# Side-chain recognition between a minibinder and NuoE

NuoE is a subunit of bacterial NADH-quinone oxidoreductase, also known as respiratory complex I. The site studied here was formed mainly by helices and loops, with charged side chains bordering a patch of aliphatic and aromatic ones.

Target sequence: MEEVNVQRLLERYPPAREHLLEMLHDLQDQNPQHYLSDDAMAAVASYLGLTLSDVKGTASFYSMFSFAPRGRHIIRICASPPCQLLGATTIQAKLREKLHVAVGETTADGAFTLETTSCLGVCGVAPAMMIDDEVYGNLTPERIEVIIDKMRREDEAS

Starting minibinder, 73 residues: QSITLLTFSDKRAKRFYLLFREIIDFFLKYGDRDAFLYHADFLLEQIKSKKDKEFEELYDYIEREAKEVLKAN

The predicted pose of the binder on its target:
Amino acid sequence: MEEVNVQRLLERYPPAREHLLEMLHDLQDQNPQHYLSDDAMAAVASYLGLTLSDVKGTASFYSMFSFAPRGRHIIRICASPPCQLLGATTIQAKLREKLHVAVGETTADGAFTLETTSCLGVCGVAPAMMIDDEVYGNLTPERIEVIIDKMRREDEAS
Amino acid sequence: QSITLLTFSDKRAKRFYLLFREIIDFFLKYGDRDAFLYHADFLLEQIKSKKDKEFEELYDYIEREAKEVLKAN
Repeated sequence: MEEVNVQRLLERYPPAREHLLEMLHDLQDQNPQHYLSDDAMAAVASYLGLTLSDVKGTASFYSMFSFAPRGRHIIRICASPPCQLLGATTIQAKLREKLHVAVGETTADGAFTLETTSCLGVCGVAPAMMIDDEVYGNLTPERIEVIIDKMRREDEAS
Repeated sequence: QSITLLTFSDKRAKRFYLLFREIIDFFLKYGDRDAFLYHADFLLEQIKSKKDKEFEELYDYIEREAKEVLKAN
């Protein structure tokens, strides 16, 4: 099943190296655990006429890619100094407390992985976080609790 | 009010743009000549199929910086 889904995704693109990062991004996004498995990268390598080492080595350079399973939702907060001045440190502390995880860890229920990033491009609504592809700005500790609780309820309803 | 930040065809395109710009700027600051030229060439290859105007501008930027690196050494 996973192999069939991977092959269909790759076939959306011509087998050309210029699509490498886009293929890898799509594979990571469609993976339920949001990471690049060795099997997925091997399929990309085969499709492009590259080695697994070529694909994995290239992917390893780009911080957008993960090679270990992550939570169903990925929370990213900005760790850059401007964002820290705008309250990101307080938001990070609240997330660690609410989720009971350190940065880089996944919650015990598998729902969330907490990450930092160098720039979200949303300093105008700081303090902010991105969960998956959604930006949540003007955060307070209270708003974080509401957002996290709502997402857990929505996950349980599906 | 300016809305140039939202001209991308989708949010994925904006994410790729920001990442590629960060990588090039990182190598211009910290990378040696060969590392920069390798990654510049690779990223130019990734960008040429992108339709957004911001990617056309990024392509020109990377190409210009690569030419400057070649001239410096």

The binder initially laid its first and second helices against target L21, F61, Y62 and M64, and paired charges with target R17, E18, E22 and D26. Each design was made from the best one so far, called the reference, and compared with it; all substitutions were in the binder. The structures and their effects on binding were computed, and only experiments could confirm them.

## The second helix and the charged border

The first design combined R12→A, H39→N and F42→V. R12 had formed salt bridges with target E22 and D26, H39 had rested on target F61, and F42 had lain among target R17, L20, L21, T58 and Y62. Predicted affinity decreased, and the binder could not be placed reliably. Lost charge and reduced packing were both plausible causes, but could not be separated.

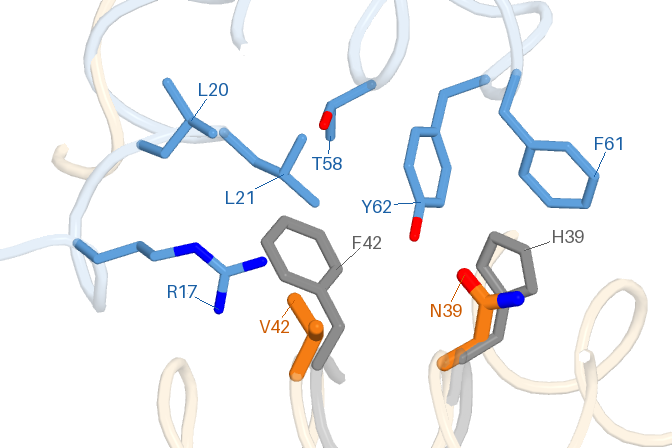
F42→V and H39→N near target L21, F61 and Y62, overlaid on the reference pose, with old side chains gray, new ones orange and target residues blue. In every panel, a dashed line is a polar contact in that particular model; some don't hold up in repeat predictions, and the text doesn't count them.

Y38→W enlarged a ring that had only grazed target R17 and T58. The design ranked about level with the reference, which was retained. Tryptophan touched the same residues just as lightly, suggesting that its extra surface found little to cover.

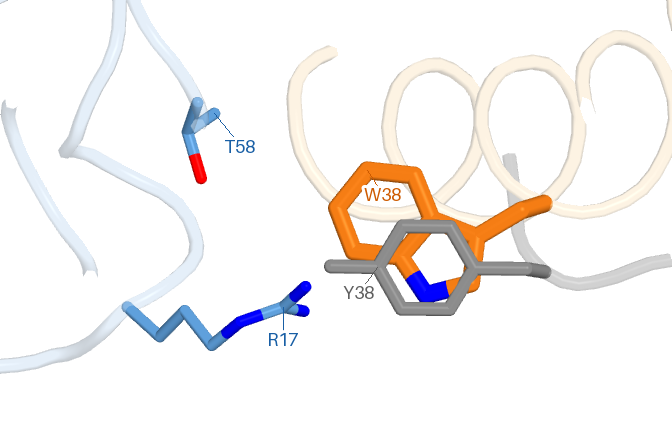
Y38→W beside target R17 and T58.

Q46→N shortened a side chain that had hydrogen-bonded to the target backbone at R17 and L21. The modelled interaction got weaker, and no dependable pose emerged. With one methylene fewer, the amide may have fallen short of the backbone as this binder was seated.

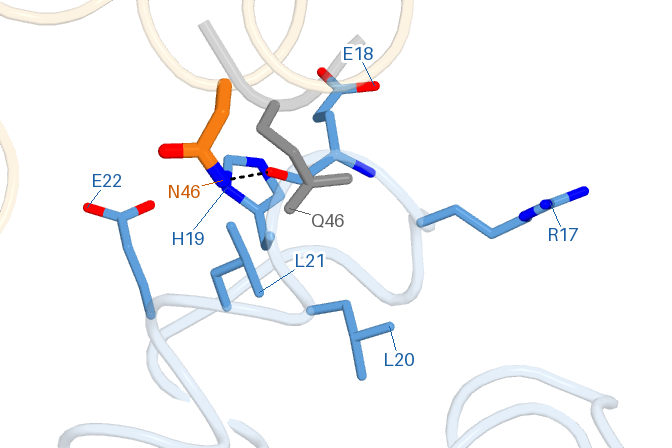
Q46→N alongside the target segment from R17 to E22.

In a binder loop, K50→N replaced a lysine that had formed a salt bridge with target E22. The substitution was predicted to be harmful. The new contacts were uncertain, but a neutral amide presumably could not replace the attraction between opposite charges.

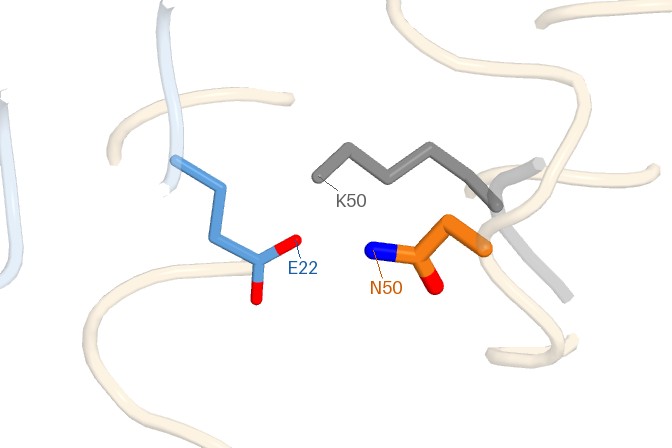
K50→N near target E22.

R12→N exchanged the arginine that had paired with target E22 and D26 and leaned on target H25. This design ranked lower and lacked a well-defined placement. Like the earlier design containing alanine here, it suggested that this acidic patch favored a long, positive side chain.

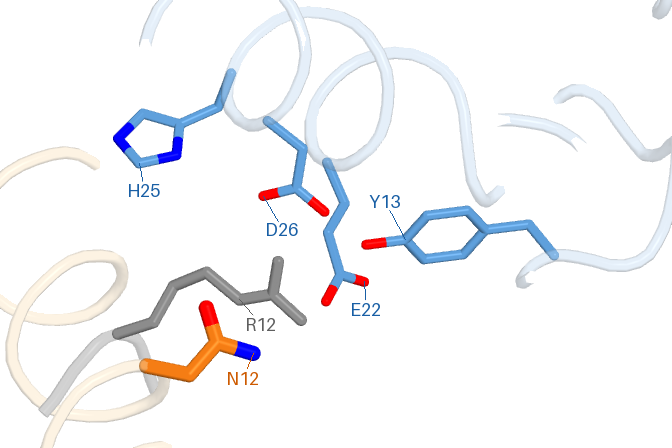
R12→N with target Y13, E22, H25 and D26.

E22→D and Q46→N shortened a side chain on each helix. Binder E22 had hydrogen-bonded to target S118, and Q46 to the target backbone at R17 and L21. Predicted affinity was lower, and the pose was unresolved. Because Q46→N alone had already ranked below this reference, the part played by aspartate remained unclear.

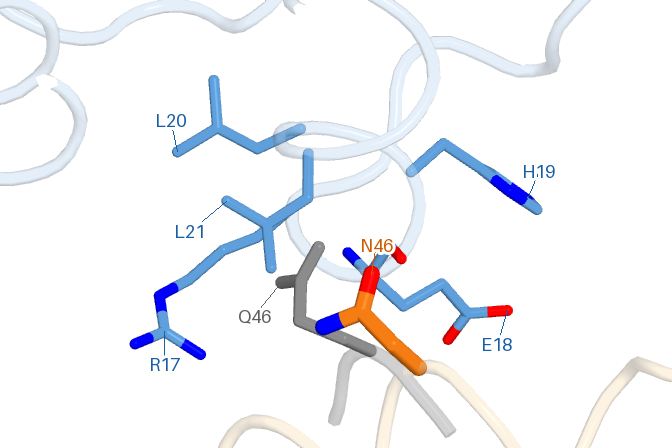
Q46→N facing target R17, E18, H19, L20 and L21.

## The nonpolar patch and the binder's loops

The next design carried T4→S, F42→L and D52→S. Loop residues T4 and D52 had made no lasting contact with the target, whereas F42 had spanned target R17, L20, L21, T58 and Y62. Predicted affinity increased greatly, and this design became the reference.

The binder shifted on the target. L42 rested on target L21, S4 brushed target G121, and S52 still had no steady partner. Along the first helix, K11 and K14 gained contacts with target D133, and L18 met target M130. Replacing the bulky ring may have let the helices settle differently, although no substitution was tested alone.

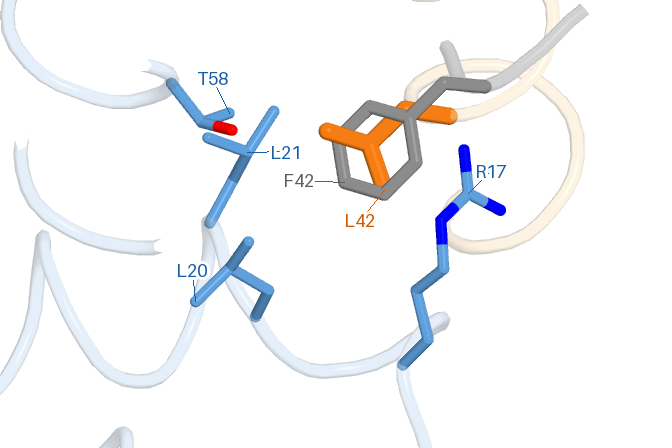
F42→L among target R17, L20, L21 and T58, with the earlier binder overlaid on the new pose.

L6→I rearranged a loop side chain that had packed against target V122 and V125. The modelled interaction became much weaker, with no trustworthy pose. Since the isomers have the same size and similar hydrophobicity, shape probably mattered: branching nearer the backbone may have spoiled the fit against the valines.

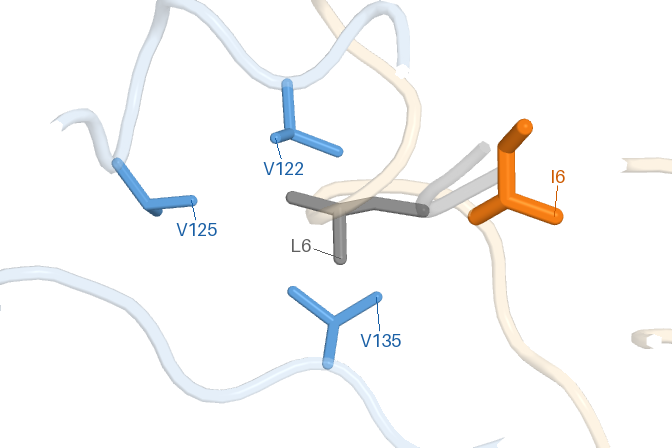
L6→I overlaid on the reference pose beside target V122, V125 and V135.

## The face of the first helix

L5→Q, R15→N and E22→Y were made together. L5 had touched target L120 and V135, R15 had formed salt bridges with target D29 and D133, and binder E22 had hydrogen-bonded to target S63. The design ranked far lower. Q5 lost steady contact, N15 engaged only target H25, and Y22 hydrogen-bonded to the target backbone at F61 instead of S63. Lost nonpolar packing, lost charge pairing and altered hydrogen bonding could each have contributed.

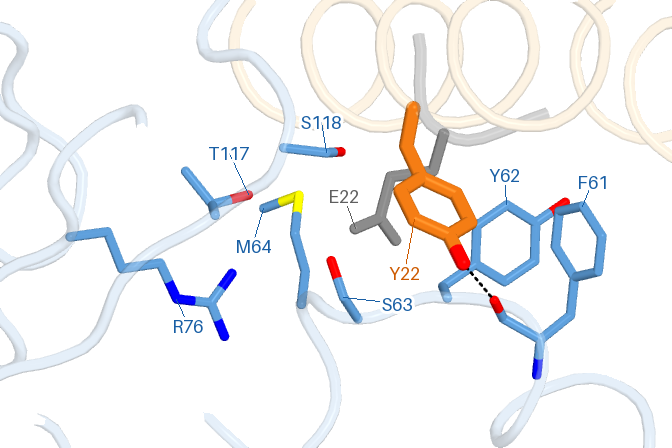
E22→Y near target F61, Y62, S63, R76 and S118.

F26→H put a smaller, more polar ring where phenylalanine had lain against target F61. Predicted affinity was higher, and the substitution was carried forward. Histidine packed against the same residue, so the contacts did not explain the gain.

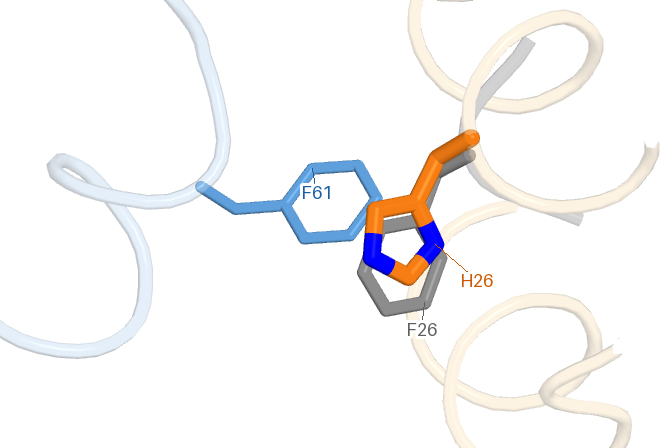
F26→H next to target F61.

The pair E22→D and Q46→N was then applied to this reference. Here binder E22 had hydrogen-bonded to target S63 and the backbone of target M64, and paired with target R76; Q46 had bonded to the target backbone at L21. The modelled interaction got stronger, and both substitutions entered the reference.

D22 kept the bonds to target S63 and added target S118, while giving up target M64 and R76. N46 hydrogen-bonded to the target backbone at R17, L20 and L21, and binder R21 reached it at C119. The same pair had ranked lower in the starting design, so the intervening shift in pose had probably brought these partners within range of shorter side chains.

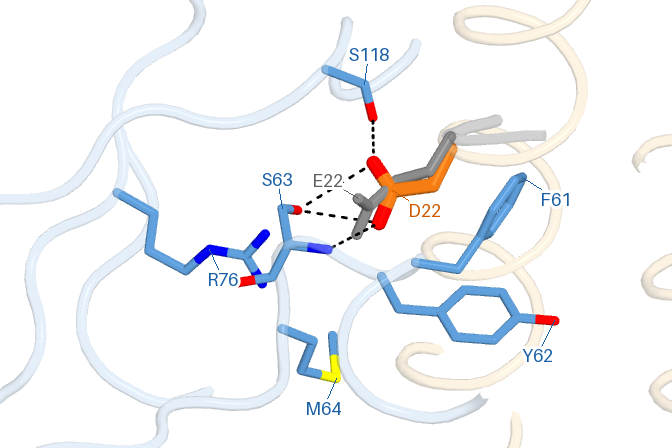
E22→D with target Y62, S63, M64, R76 and S118.

## Both helices around target L21 and Y62

L43→I altered a second-helix residue that had only skimmed target L21. Predicted affinity decreased sharply. Isoleucine made glancing contact with target L21 and Y62, while contacts elsewhere were reshuffled, including loss of the salt bridge from K11 to target D29. The local contacts explained little; a β-branched side chain may have disturbed the binder's own helix packing.

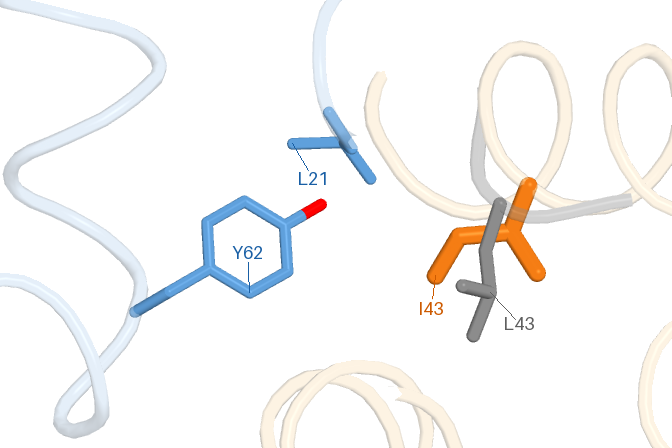
L43→I near target L21 and Y62.

R15→Y was combined with Y38→F. R15 had lain across target H25 and M64 while pairing with target D29 and D133, and Y38 had hydrogen-bonded to target T58. The combination was predicted to be harmless but offered no clear gain, and the reference stood. Those polar links disappeared, while Y15 covered target H25, M64 and F65. Aromatic packing may have offset the losses.

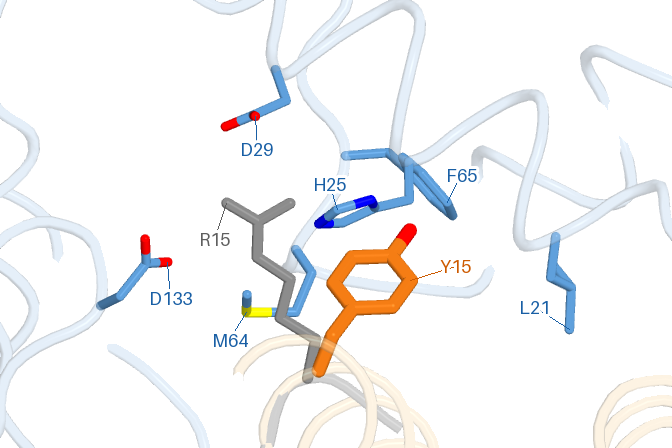
R15→Y among target H25, D29, M64, F65 and D133.

L19→N introduced an amide where leucine had nestled among target L21, H25, Y62 and M64. This was predicted to be very harmful. Asparagine formed hydrogen bonds with target S63 and the backbone of target M64, but no longer reached target L21 or H25. The new bonds probably could not repay the lost packing and the cost of stripping water from an amide.

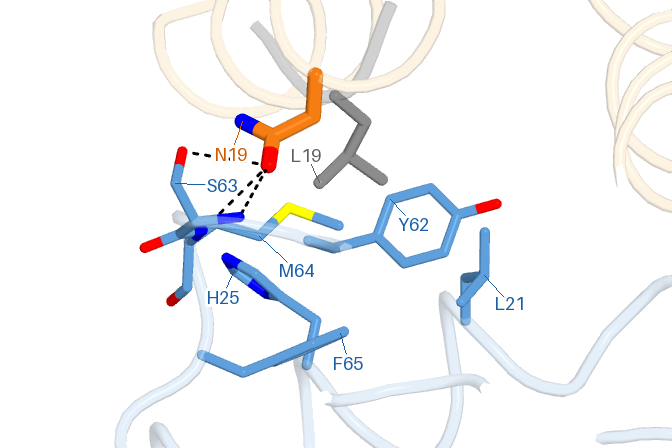
L19→N surrounded by target L21, H25, Y62, S63 and M64.

One helical turn along, I23→T changed a residue that had touched target F61 and Y62. Predicted affinity was essentially unchanged, and isoleucine stayed in the reference. Threonine retained the contact with target F61, which was apparently enough at this position.

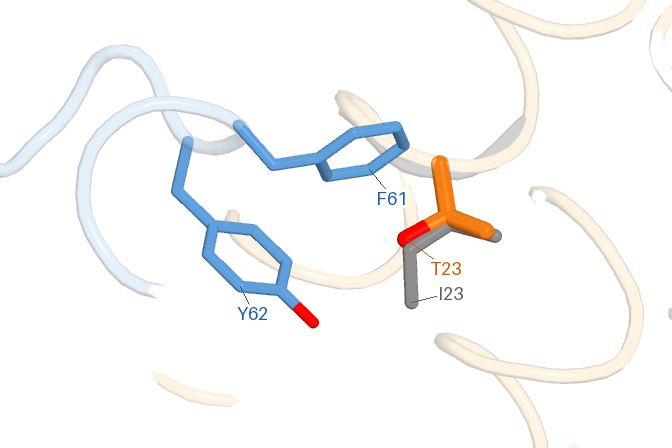
I23→T beside target F61 and Y62.

Another design joined R15→Y with L43→I, replacing the arginine paired with target D29 and D133 and the leucine lightly touching target L21. It ranked far below the reference. The binder moved: I43 met target Y62, Y15 was left with only marginal contacts, and L5 came away from target L120, M130 and V135. Isoleucine was the likelier cause, since it had sharply lowered predicted affinity alone, whereas tyrosine had been tolerated alongside Y38→F.

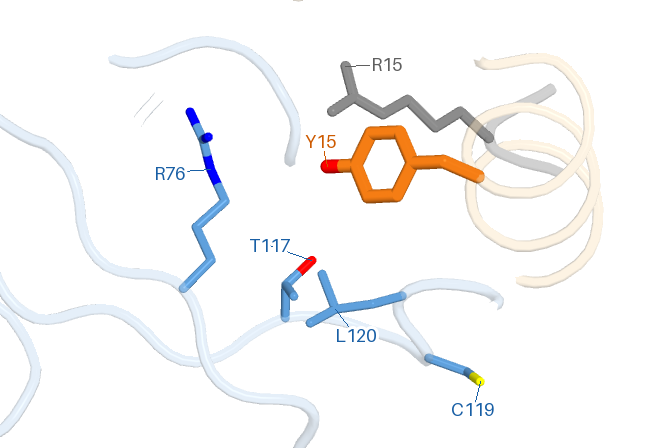
R15→Y near target R76, T117, C119 and L120, with the earlier binder overlaid on the new pose.

H39→K replaced a ring that had fitted against target T58, F61 and Y62 and hydrogen-bonded to that tyrosine. The modelled interaction weakened greatly. Lysine kept only the contact with target F61, suggesting that a flexible, charged chain could not reproduce histidine's compact shape and bonding geometry.

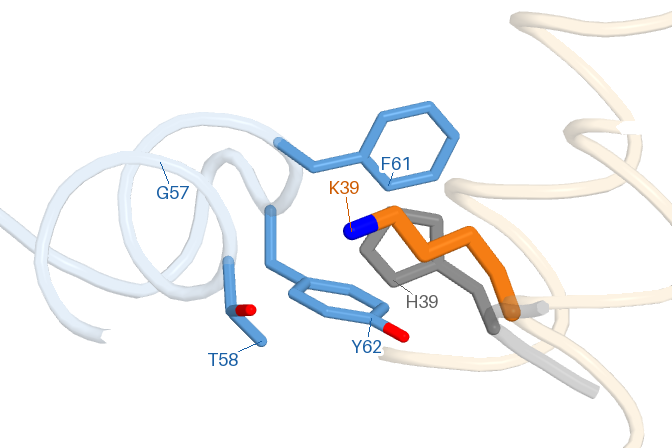
H39→K with target G57, T58, F61 and Y62.

D22→E, L42→F and N46→Q restored the larger starting residues at these positions. D22 had bonded to target S63 and S118, L42 had touched target R17 and L21, and N46 had bonded to the target backbone at R17, L20 and L21. Predicted affinity was much lower, no reliable pose was found, and the reference was kept. The result was consistent with a close fit that depended on smaller side chains, without showing which mattered most.

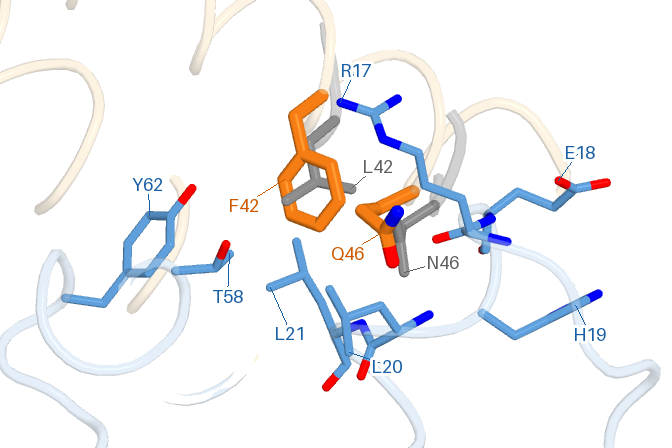
N46→Q and L42→F overlaid on the reference pose near target R17, L20, L21 and Y62.

## The interface as a whole

The best design carried T4→S, E22→D, F26→H, F42→L, Q46→N and D52→S. Its predicted affinity was far higher than that of the starting binder, and its interface was modelled with confidence.

Final sequence: QSISLLTFSDKRAKRFYLLFRDIIDHFLKYGDRDAFLYHADLLLENIKSKKSKEFEELYDYIEREAKEVLKAN

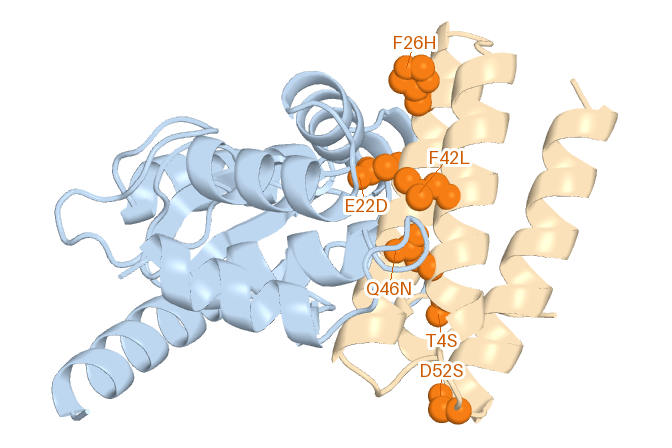
The final complex, with the target pale blue, the binder pale orange and side chains that differ from the start shown as orange spheres.

The predictions favored a binder with well-fitted leucines: L19 on the target patch of L21, Y62 and M64, and L6 against target V122 and V125, probably supported by binder L5. They also favored histidine at binder positions 26 and 39, beside target F61. The compact set of D22, L42 and N46 worked best together, with aspartate bonding to target S63 and S118 and asparagine to the target backbone. Positive side chains at binder positions 12 and 50 suited the acidic border around target E22, although they were varied only in the starting design.

Binder positions 23 and 38 tolerated the changes tried, and position 15 accepted tyrosine in one combination. The predictions disfavored isoleucine at binder positions 6 and 43, asparagine at 12, 19 or 50, and lysine at 39. Shortening binder residues 22 and 46 was favored only in the reseated binder, so the preferred side-chain length appeared to depend on how the helices sat on the target.